Researcher: What is the starting design, and how does it sit on its target?

Modeller: It is a 72-residue helical minibinder for a LysR family transcriptional regulator from Burkholderiaceae, and it has no reliably predicted position on that protein. Every structure and binding effect here is computed; nothing is measured.

Researcher: These are the sequences.

Target: MPPIDWSHLRYILAVARGGGYAGAGRRLNVDPTVVRRRIRAIESALCFKLFQRALDGRLHPTKACEEVISRAEIVEAQISCLSATVKGLDAQ

Starting binder: SDEEEPERIARRLVRLWRGGDPEEMRALLREIKNMDPSFREAMFRELPSNGAMSTEEFIIFMLEMMAMADNQ

The predicted pose of the binder on its target:
């Protein structure tokens, strides 16, 4: 098994948090075209869309992408909480 | 129809991912690739539902699927 690489999720989260490819590019310090290409490659591999552009020009996650984002944030929070819980047990 | 039951396909995928035969896994991925895009989306949404995968398993699975995009 190759090692798990979180970079794909970081791109997805950055687009959601930055409100689009330009915002994600600033957050990741990469060109927005690189971000869009990465998202398009992921969508091709999964065979469904992660983001859809609304008529107002804003980029919105699809329902499937919302599930990915929600679960990724839960895992990140659980890891942070576990680290804090281990070190913070003496505070309670 | 049996082919329109995202939950059934999701449970097969989880079973094969956890330790099934790699050839059966490849065959199932080909079936999924031939499905309607909205059916595939529904199937992927079912993976963390109904106890098929934990949140952690779902994220690991998605990362593995996304890594296949890099190998294209």
């Amino acid at each position: 098994m190759p090692p798990i690489d979180w970079s794909h999720l970081r791109y997805i989260l950055a687009v959601a948090r930055g409100g689009g490819y330009a915002g994600a590019g600033r957050r990741l310090n990469v060109d927005p075209t690189v971000v869009r290409r990465r998202i398009r490659a992921i969508e091709s591999a999964l065979c469904f869309k992660l983001f859809q552009r609304a008529l107002d020009g804003r980029l919105h996650p699809t329902k499937a992408c919302e599930e990915v984002i929600s679960r990724a944030e839960i895992v990140e929070a659980q890891i942070s909480c576990l680290s804090a819980t281990v070190k913070g047990l003496d505070a309670q | 129809s049996d082919e329109e039951e995202p939950e059934r396909i999701a449970r097969r995928l989880v079973r094969l991912w956890r330790g099934g035969d790699p050839e059966e896994m490849r065959a199932l991925l080909r079936e999924i690739k031939n499905m309607d895009p909205s059916f595939r989306e529904a199937m992927f949404r079912e993976l963390p539902s109904n106890g098929a995968m934990s949140t952690e398993e779902f994220i690991i699975f998605m990362l593995e699927m996304m890594a296949m995009a890099d190998n294209q």

Each step mutates the baseline, the best binder so far. True or false: F44M, I59A and D70N together would cost it some binding.

Modeller: True, binding is predicted to fall. The mutations replace an aromatic ring in helix 3, and shorten a side chain and remove a charge in helix 4. Neither design docks convincingly, so contacts cannot explain the loss.

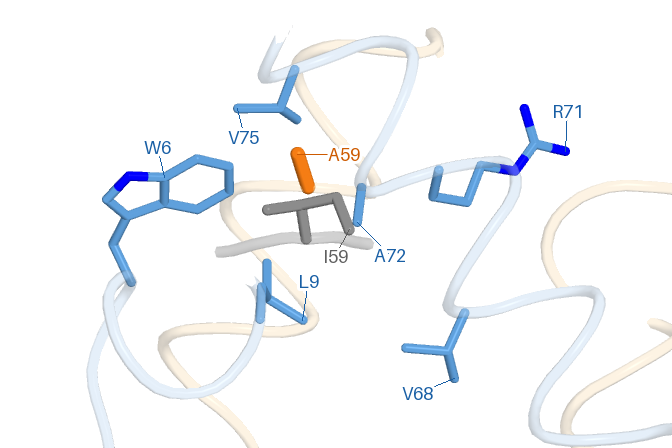
I59A near target W6, L9, R71 and V75, with the old side chain gray, the new one orange and target residues blue. In every panel, a dashed line is a polar contact in that particular model; the text counts only contacts that most of the models share.

Researcher: Is the E41Q variant a weaker or stronger partner?

Modeller: Weaker, the predictions suggest. This helix 3 side chain keeps its size and loses its charge, but the binder's placement remains uncertain.

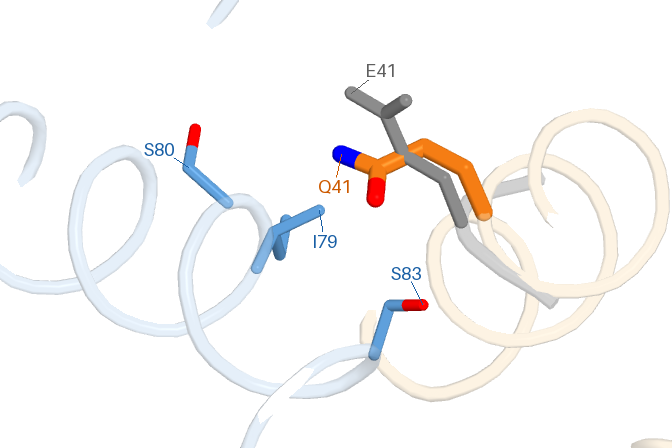
E41Q near target I79, S80 and S83, with the old binder laid onto the new pose.

Researcher: Is P48A with I59L and E64L likely to gain or lose affinity?

Modeller: Likely to lose it. Helix 3 gives up a proline and helix 4 gains leucines, yet no dependable interface emerges to show which mutation matters.

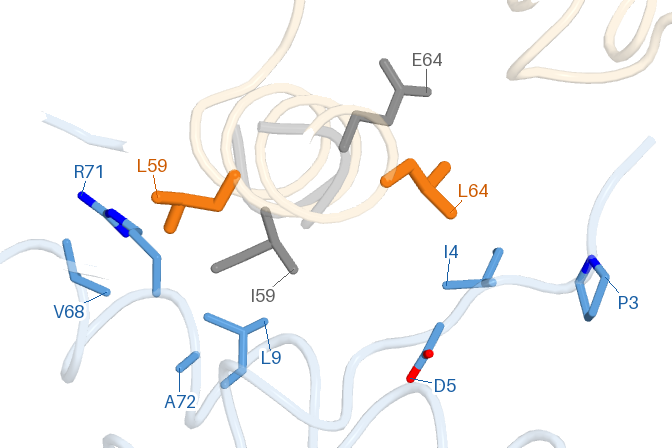
I59L and E64L near target I4, D5, L9 and R71.

Researcher: Does I60E reduce binding?

Modeller: Yes, in the prediction. A hydrophobic side chain in helix 4 becomes acidic, again with no trustworthy contacts to interpret.

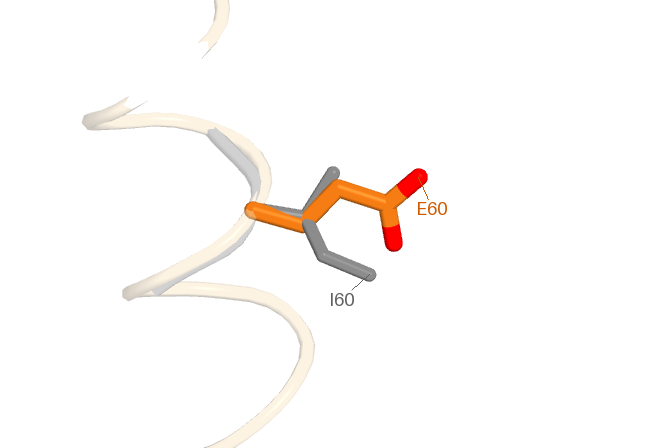
I60E, with the old binder laid onto the new pose and no target residue close enough to draw.

Researcher: True or false: D70N alone would cost some binding.

Modeller: True, a loss is predicted. Neutralizing this aspartate near the end of helix 4 leaves the docking unresolved, so the starting design remains the baseline.

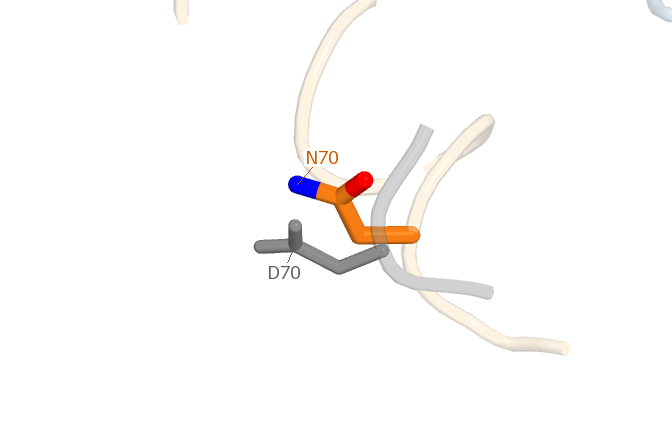
D70N, with the old binder laid onto the new pose and no target residue close enough to draw.

Researcher: Does R45I make a weaker or stronger partner?

Modeller: Stronger, by prediction, and the binder now has a well-defined pose. I45, in helix 3, rests against target K63, A64 and E67. A compact hydrophobic group plausibly suits the alanine and the carbon stems of its charged neighbours, whereas arginine could be repelled by that lysine. R45I enters the baseline.

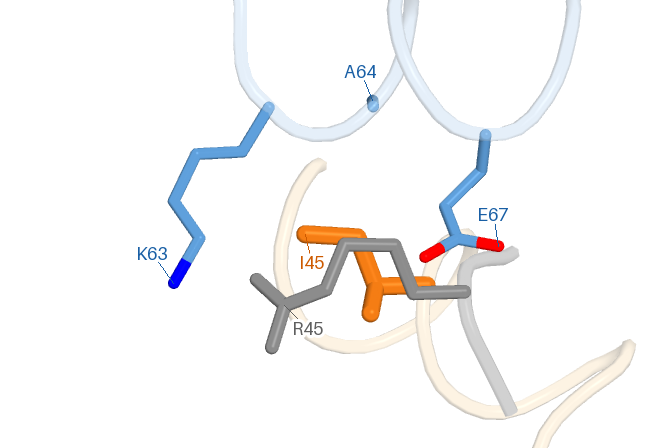
R45I beside target K63, A64 and E67.

Researcher: Should I59L gain or lose affinity on that baseline?

Modeller: It is expected to lose affinity. Binder I59 nestles among target W6, R71, A72 and V75, and with leucine the pose becomes uncertain again. Moving the side chain's branch point may be enough to unsettle this particular fit.

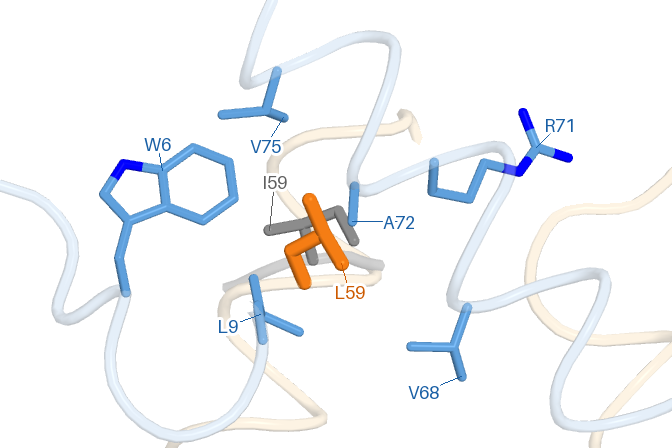
I59L among target W6, L9, R71, A72 and V75.

Researcher: Does I60W reduce binding?

Modeller: Yes, modelled binding drops. Binder I60 only grazes target I4. Tryptophan makes fuller contact there, but binder M66 loses its contact with target L46. The bulky ring may gain locally at the expense of packing farther along helix 4.

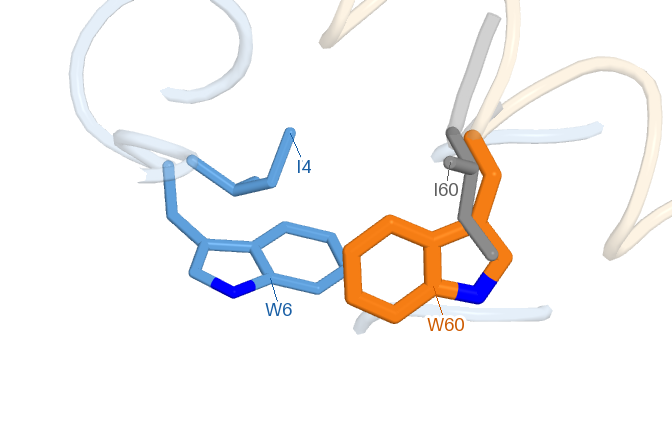
I60W beside target I4 and W6.

Researcher: True or false: M66I would cost some binding.

Modeller: False; a large gain is predicted, and M66I joins the baseline. Methionine touches target H8, L9, I12, I42 and L46, with a backbone hydrogen bond to H8. Isoleucine keeps the packing against H8, I42 and L46 and adds target A45. Binder L63 now reaches target H8, and binder E64 meets target M1 and I4.

Binder A69 leaves target A41, while binder D70 loses both a hydrogen bond to target H8 and its unfavorable closeness to the like-charged target D5. My inference is that the shorter, stiffer side chain seats helix 4 better and eases that repulsion.

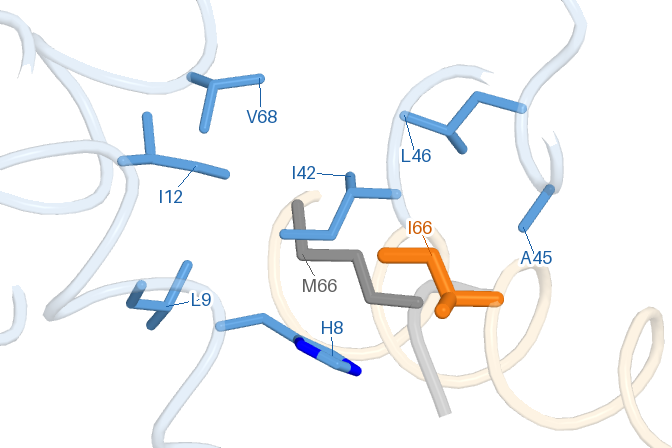
M66I among target H8, L9, I12, I42, A45 and L46.

Researcher: Is the variant with M62F, E64A and A67E weaker or stronger?

Modeller: Weaker, it appears from the model. Binder F62 adds target L9 and I12 to methionine's contacts with L46 and V68. However, E64A gives up target M1 and I4, and A67E trades packing on target P2 for a hydrogen bond to H8 and a negative charge near D5. Helix 3 also loses backbone hydrogen bonds to target C47 and K63, gaining one to L46. The losses may outweigh the ring's packing, but this step cannot separate the mutations.

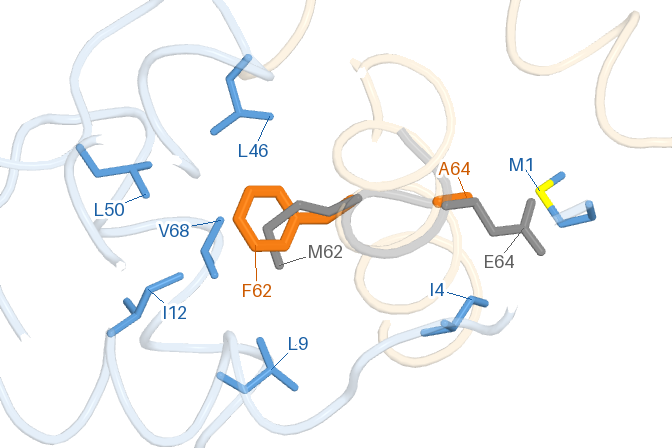
M62F and E64A near target M1, I4, L9, I12, L46 and V68.

Researcher: Are E41Y, I59A and M65S together likely to gain or lose affinity?

Modeller: Likely to lose a great deal, with no reliable pose left. In the baseline, binder E41 lies against target F48 and A64 and hydrogen-bonds to the backbone of K63 and A64. Binder I59 touches target L9, R71 and A72, and binder M65 touches target L46. Disturbing both helices' footholds probably explains the result, though no single mutation can be blamed.

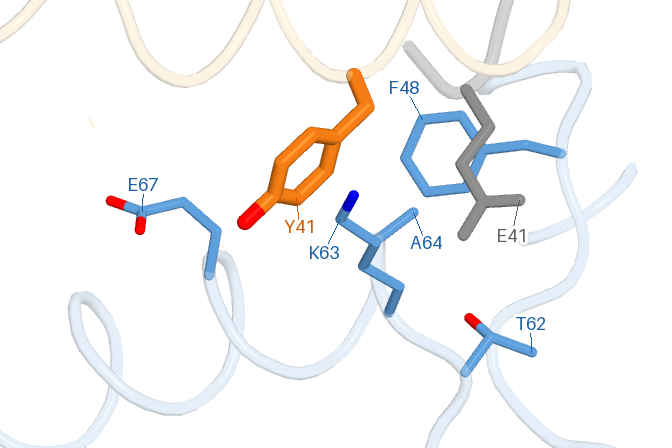
E41Y near target F48, T62, K63, A64 and E67.

Researcher: Does combining K33V, P48K and L63Q reduce binding?

Modeller: Yes, predicted binding falls sharply and the docking becomes uncertain. Binder K33, in helix 2, had touched target C47. P48K puts a positive charge where proline met target R71, and L63Q puts a polar amide where leucine sat among target I4, W6, H8 and L9. Any of these could contribute.

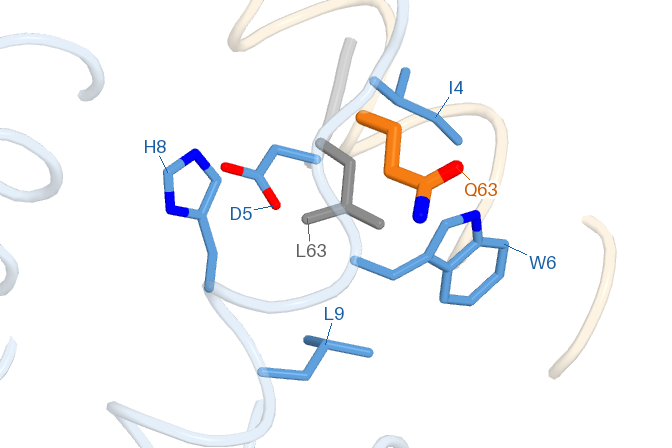
L63Q near target I4, W6, H8 and L9, with the variant laid onto the earlier design's pose.

Researcher: True or false: E41A, F44V and L63A would cost some binding.

Modeller: True, the predicted loss is large, and no clear pose survives. All three side chains shrink. E41A removes a hydrogen-bonding group, F44V removes the ring lying on target F48, A64 and V68, and L63A cuts back the leucine beside target W6 and L9. Together they probably leave too little to fill the interface.

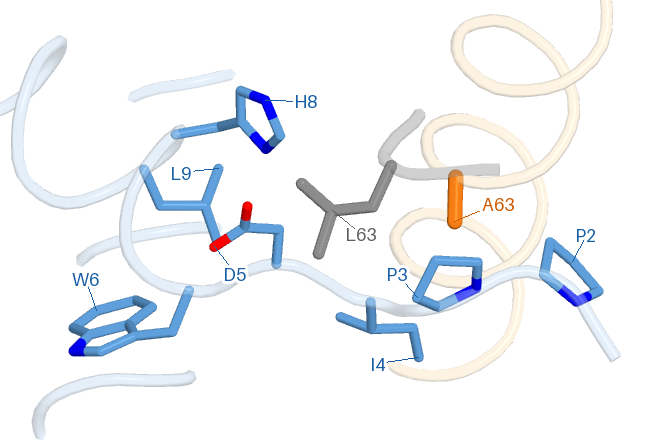
L63A near target I4, W6, H8 and L9.

Researcher: Do I59L, M62F and D70M make a weaker or stronger partner?

Modeller: Stronger, according to the predictions, so all three enter the baseline. Binder L59 keeps target L9 and R71 and exchanges A72 for V75. Binder F62 again adds target L9 and I12. Binder D70 had no consistent partner, whereas methionine lies across target H8, A41, I42 and A45. Binder I60 also reaches target W6.

The broader hydrophobic coverage seems to outweigh lost hydrogen bonds, from binder E41 to target K63 and binder E56 to target Q78, and binder M65's departure from target L46. D70M is a tempting explanation, since the other two appeared in unsuccessful steps, but nothing isolates it.

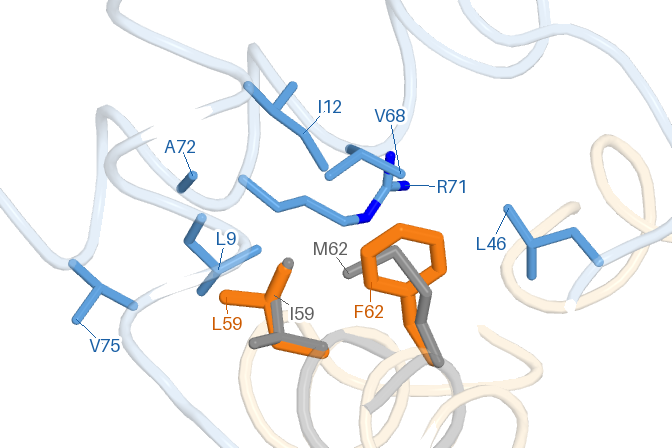
I59L and M62F among target L9, I12, L46, V68, R71 and V75.

Researcher: Is I60E likely to gain or lose affinity in this setting?

Modeller: Likely to lose it. Glutamate still touches target W6, as isoleucine did, and binder L59 and L63 add contacts with target W6 and D5 respectively. The contacts alone do not explain the drop; partly burying a charge against tryptophan may be the cost.

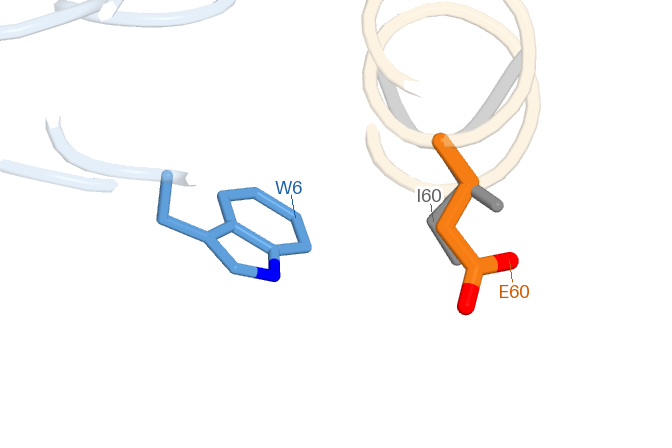
I60E beside target W6.

Researcher: Does P48A on its own reduce binding?

Modeller: Yes, computed binding declines. Proline leans on target R71. Alanine instead touches target E67 and makes a backbone hydrogen bond to R71, while binder I45 loses target E67. The new bond apparently does not make up for the proline's packing or its shaping of helix 3.

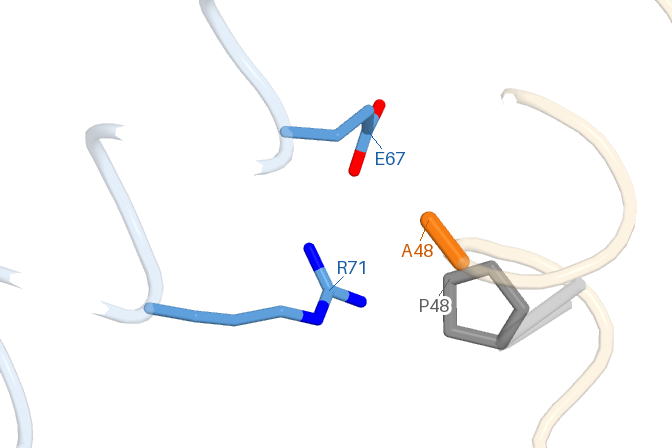
P48A beside target E67 and R71.

Researcher: True or false: P48A with T55P and A67H would cost some binding.

Modeller: True, a loss is expected. Position 48 shows the same contact changes as before. Binder P55 keeps threonine's contacts with target R71 and I74, and binder H67 keeps alanine's with target P2, but binder M68 and N71 slip off target M1 and P2 respectively. P48A is already unfavorable alone, so the other mutations' effects are unclear.

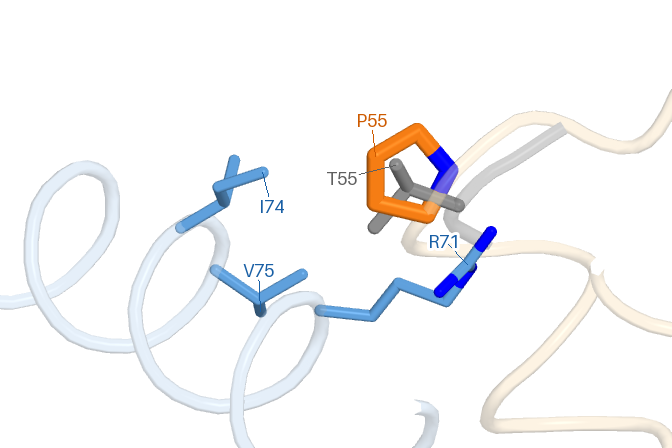
T55P beside target R71, I74 and V75.

Researcher: Is the F44L variant weaker or stronger?

Modeller: Much weaker, the model suggests. Leucine keeps target F48 and A64 but no longer reaches V68, and binder I45 loses target E67. New contacts elsewhere, including binder F62 with target L50, do not compensate. Being hydrophobic seems insufficient here without the ring's reach and flat face.

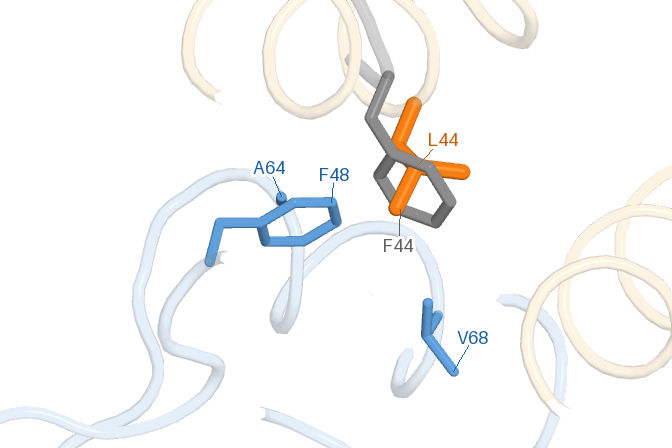
F44L beside target F48, A64 and V68.

Researcher: Should F44V alone gain or lose affinity?

Modeller: It is predicted to lose heavily. Valine also keeps target F48 and A64 and misses V68. Binder E41 stops packing against target A64, and binder R40 leaves target C47 for the backbone of L46. Binder R26 and P37 pick up target M1 and C47 respectively, but both substitutions suggest that a smaller side chain underfills this spot.

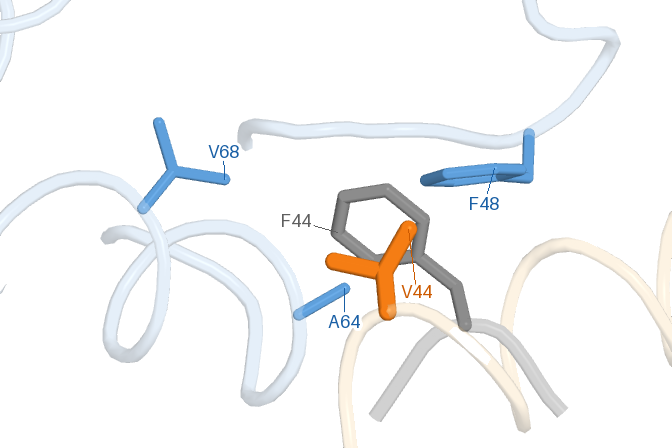
F44V beside target F48, A64 and V68.

Researcher: Which design comes out best overall?

Modeller: The one carrying R45I, I59L, M62F, M66I and D70M. It has a confidently modelled interface and is predicted to bind far better than the start.

Its sequence is: SDEEEPERIARRLVRLWRGGDPEEMRALLREIKNMDPSFREAMFIELPSNGAMSTEEFLIFFLEMIAMAMNQ

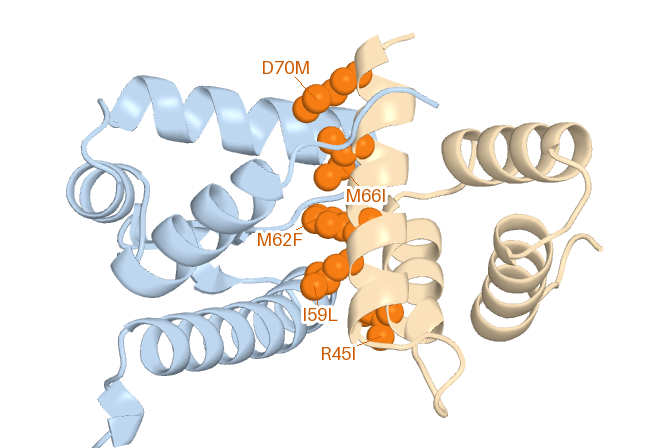
The final complex, with the target pale blue, the binder pale orange and side chains that differ from the start as orange spheres.

Researcher: What does this target want from a binder?

Modeller: The predictions favor a largely hydrophobic face across helices 3 and 4. In helix 3, that means aromatic F44 spanning target F48, A64 and V68, compact I45 beside target K63 and E67, and P48 against target R71. Binder R40 and E41 add hydrogen bonds to the target backbone at C47 and A64.

In helix 4, the clearest preference is for branched I66 against target H8, I42 and L46. Binder L59, F62, L63 and M70 extend the nonpolar packing over target W6, L9, I12, A41 and V75, although their support comes from combined mutations, and leucine alone at 59 fares worse on an earlier baseline.

The predictions argue against shrinking F44, replacing P48 with alanine, or putting glutamate or tryptophan at 60. More tentatively, they discourage acidic side chains near target D5 and small or polar ones at 63. Extra contacts or hydrogen bonds are not enough in themselves: the favored side chains fit their own spot while keeping both helices seated.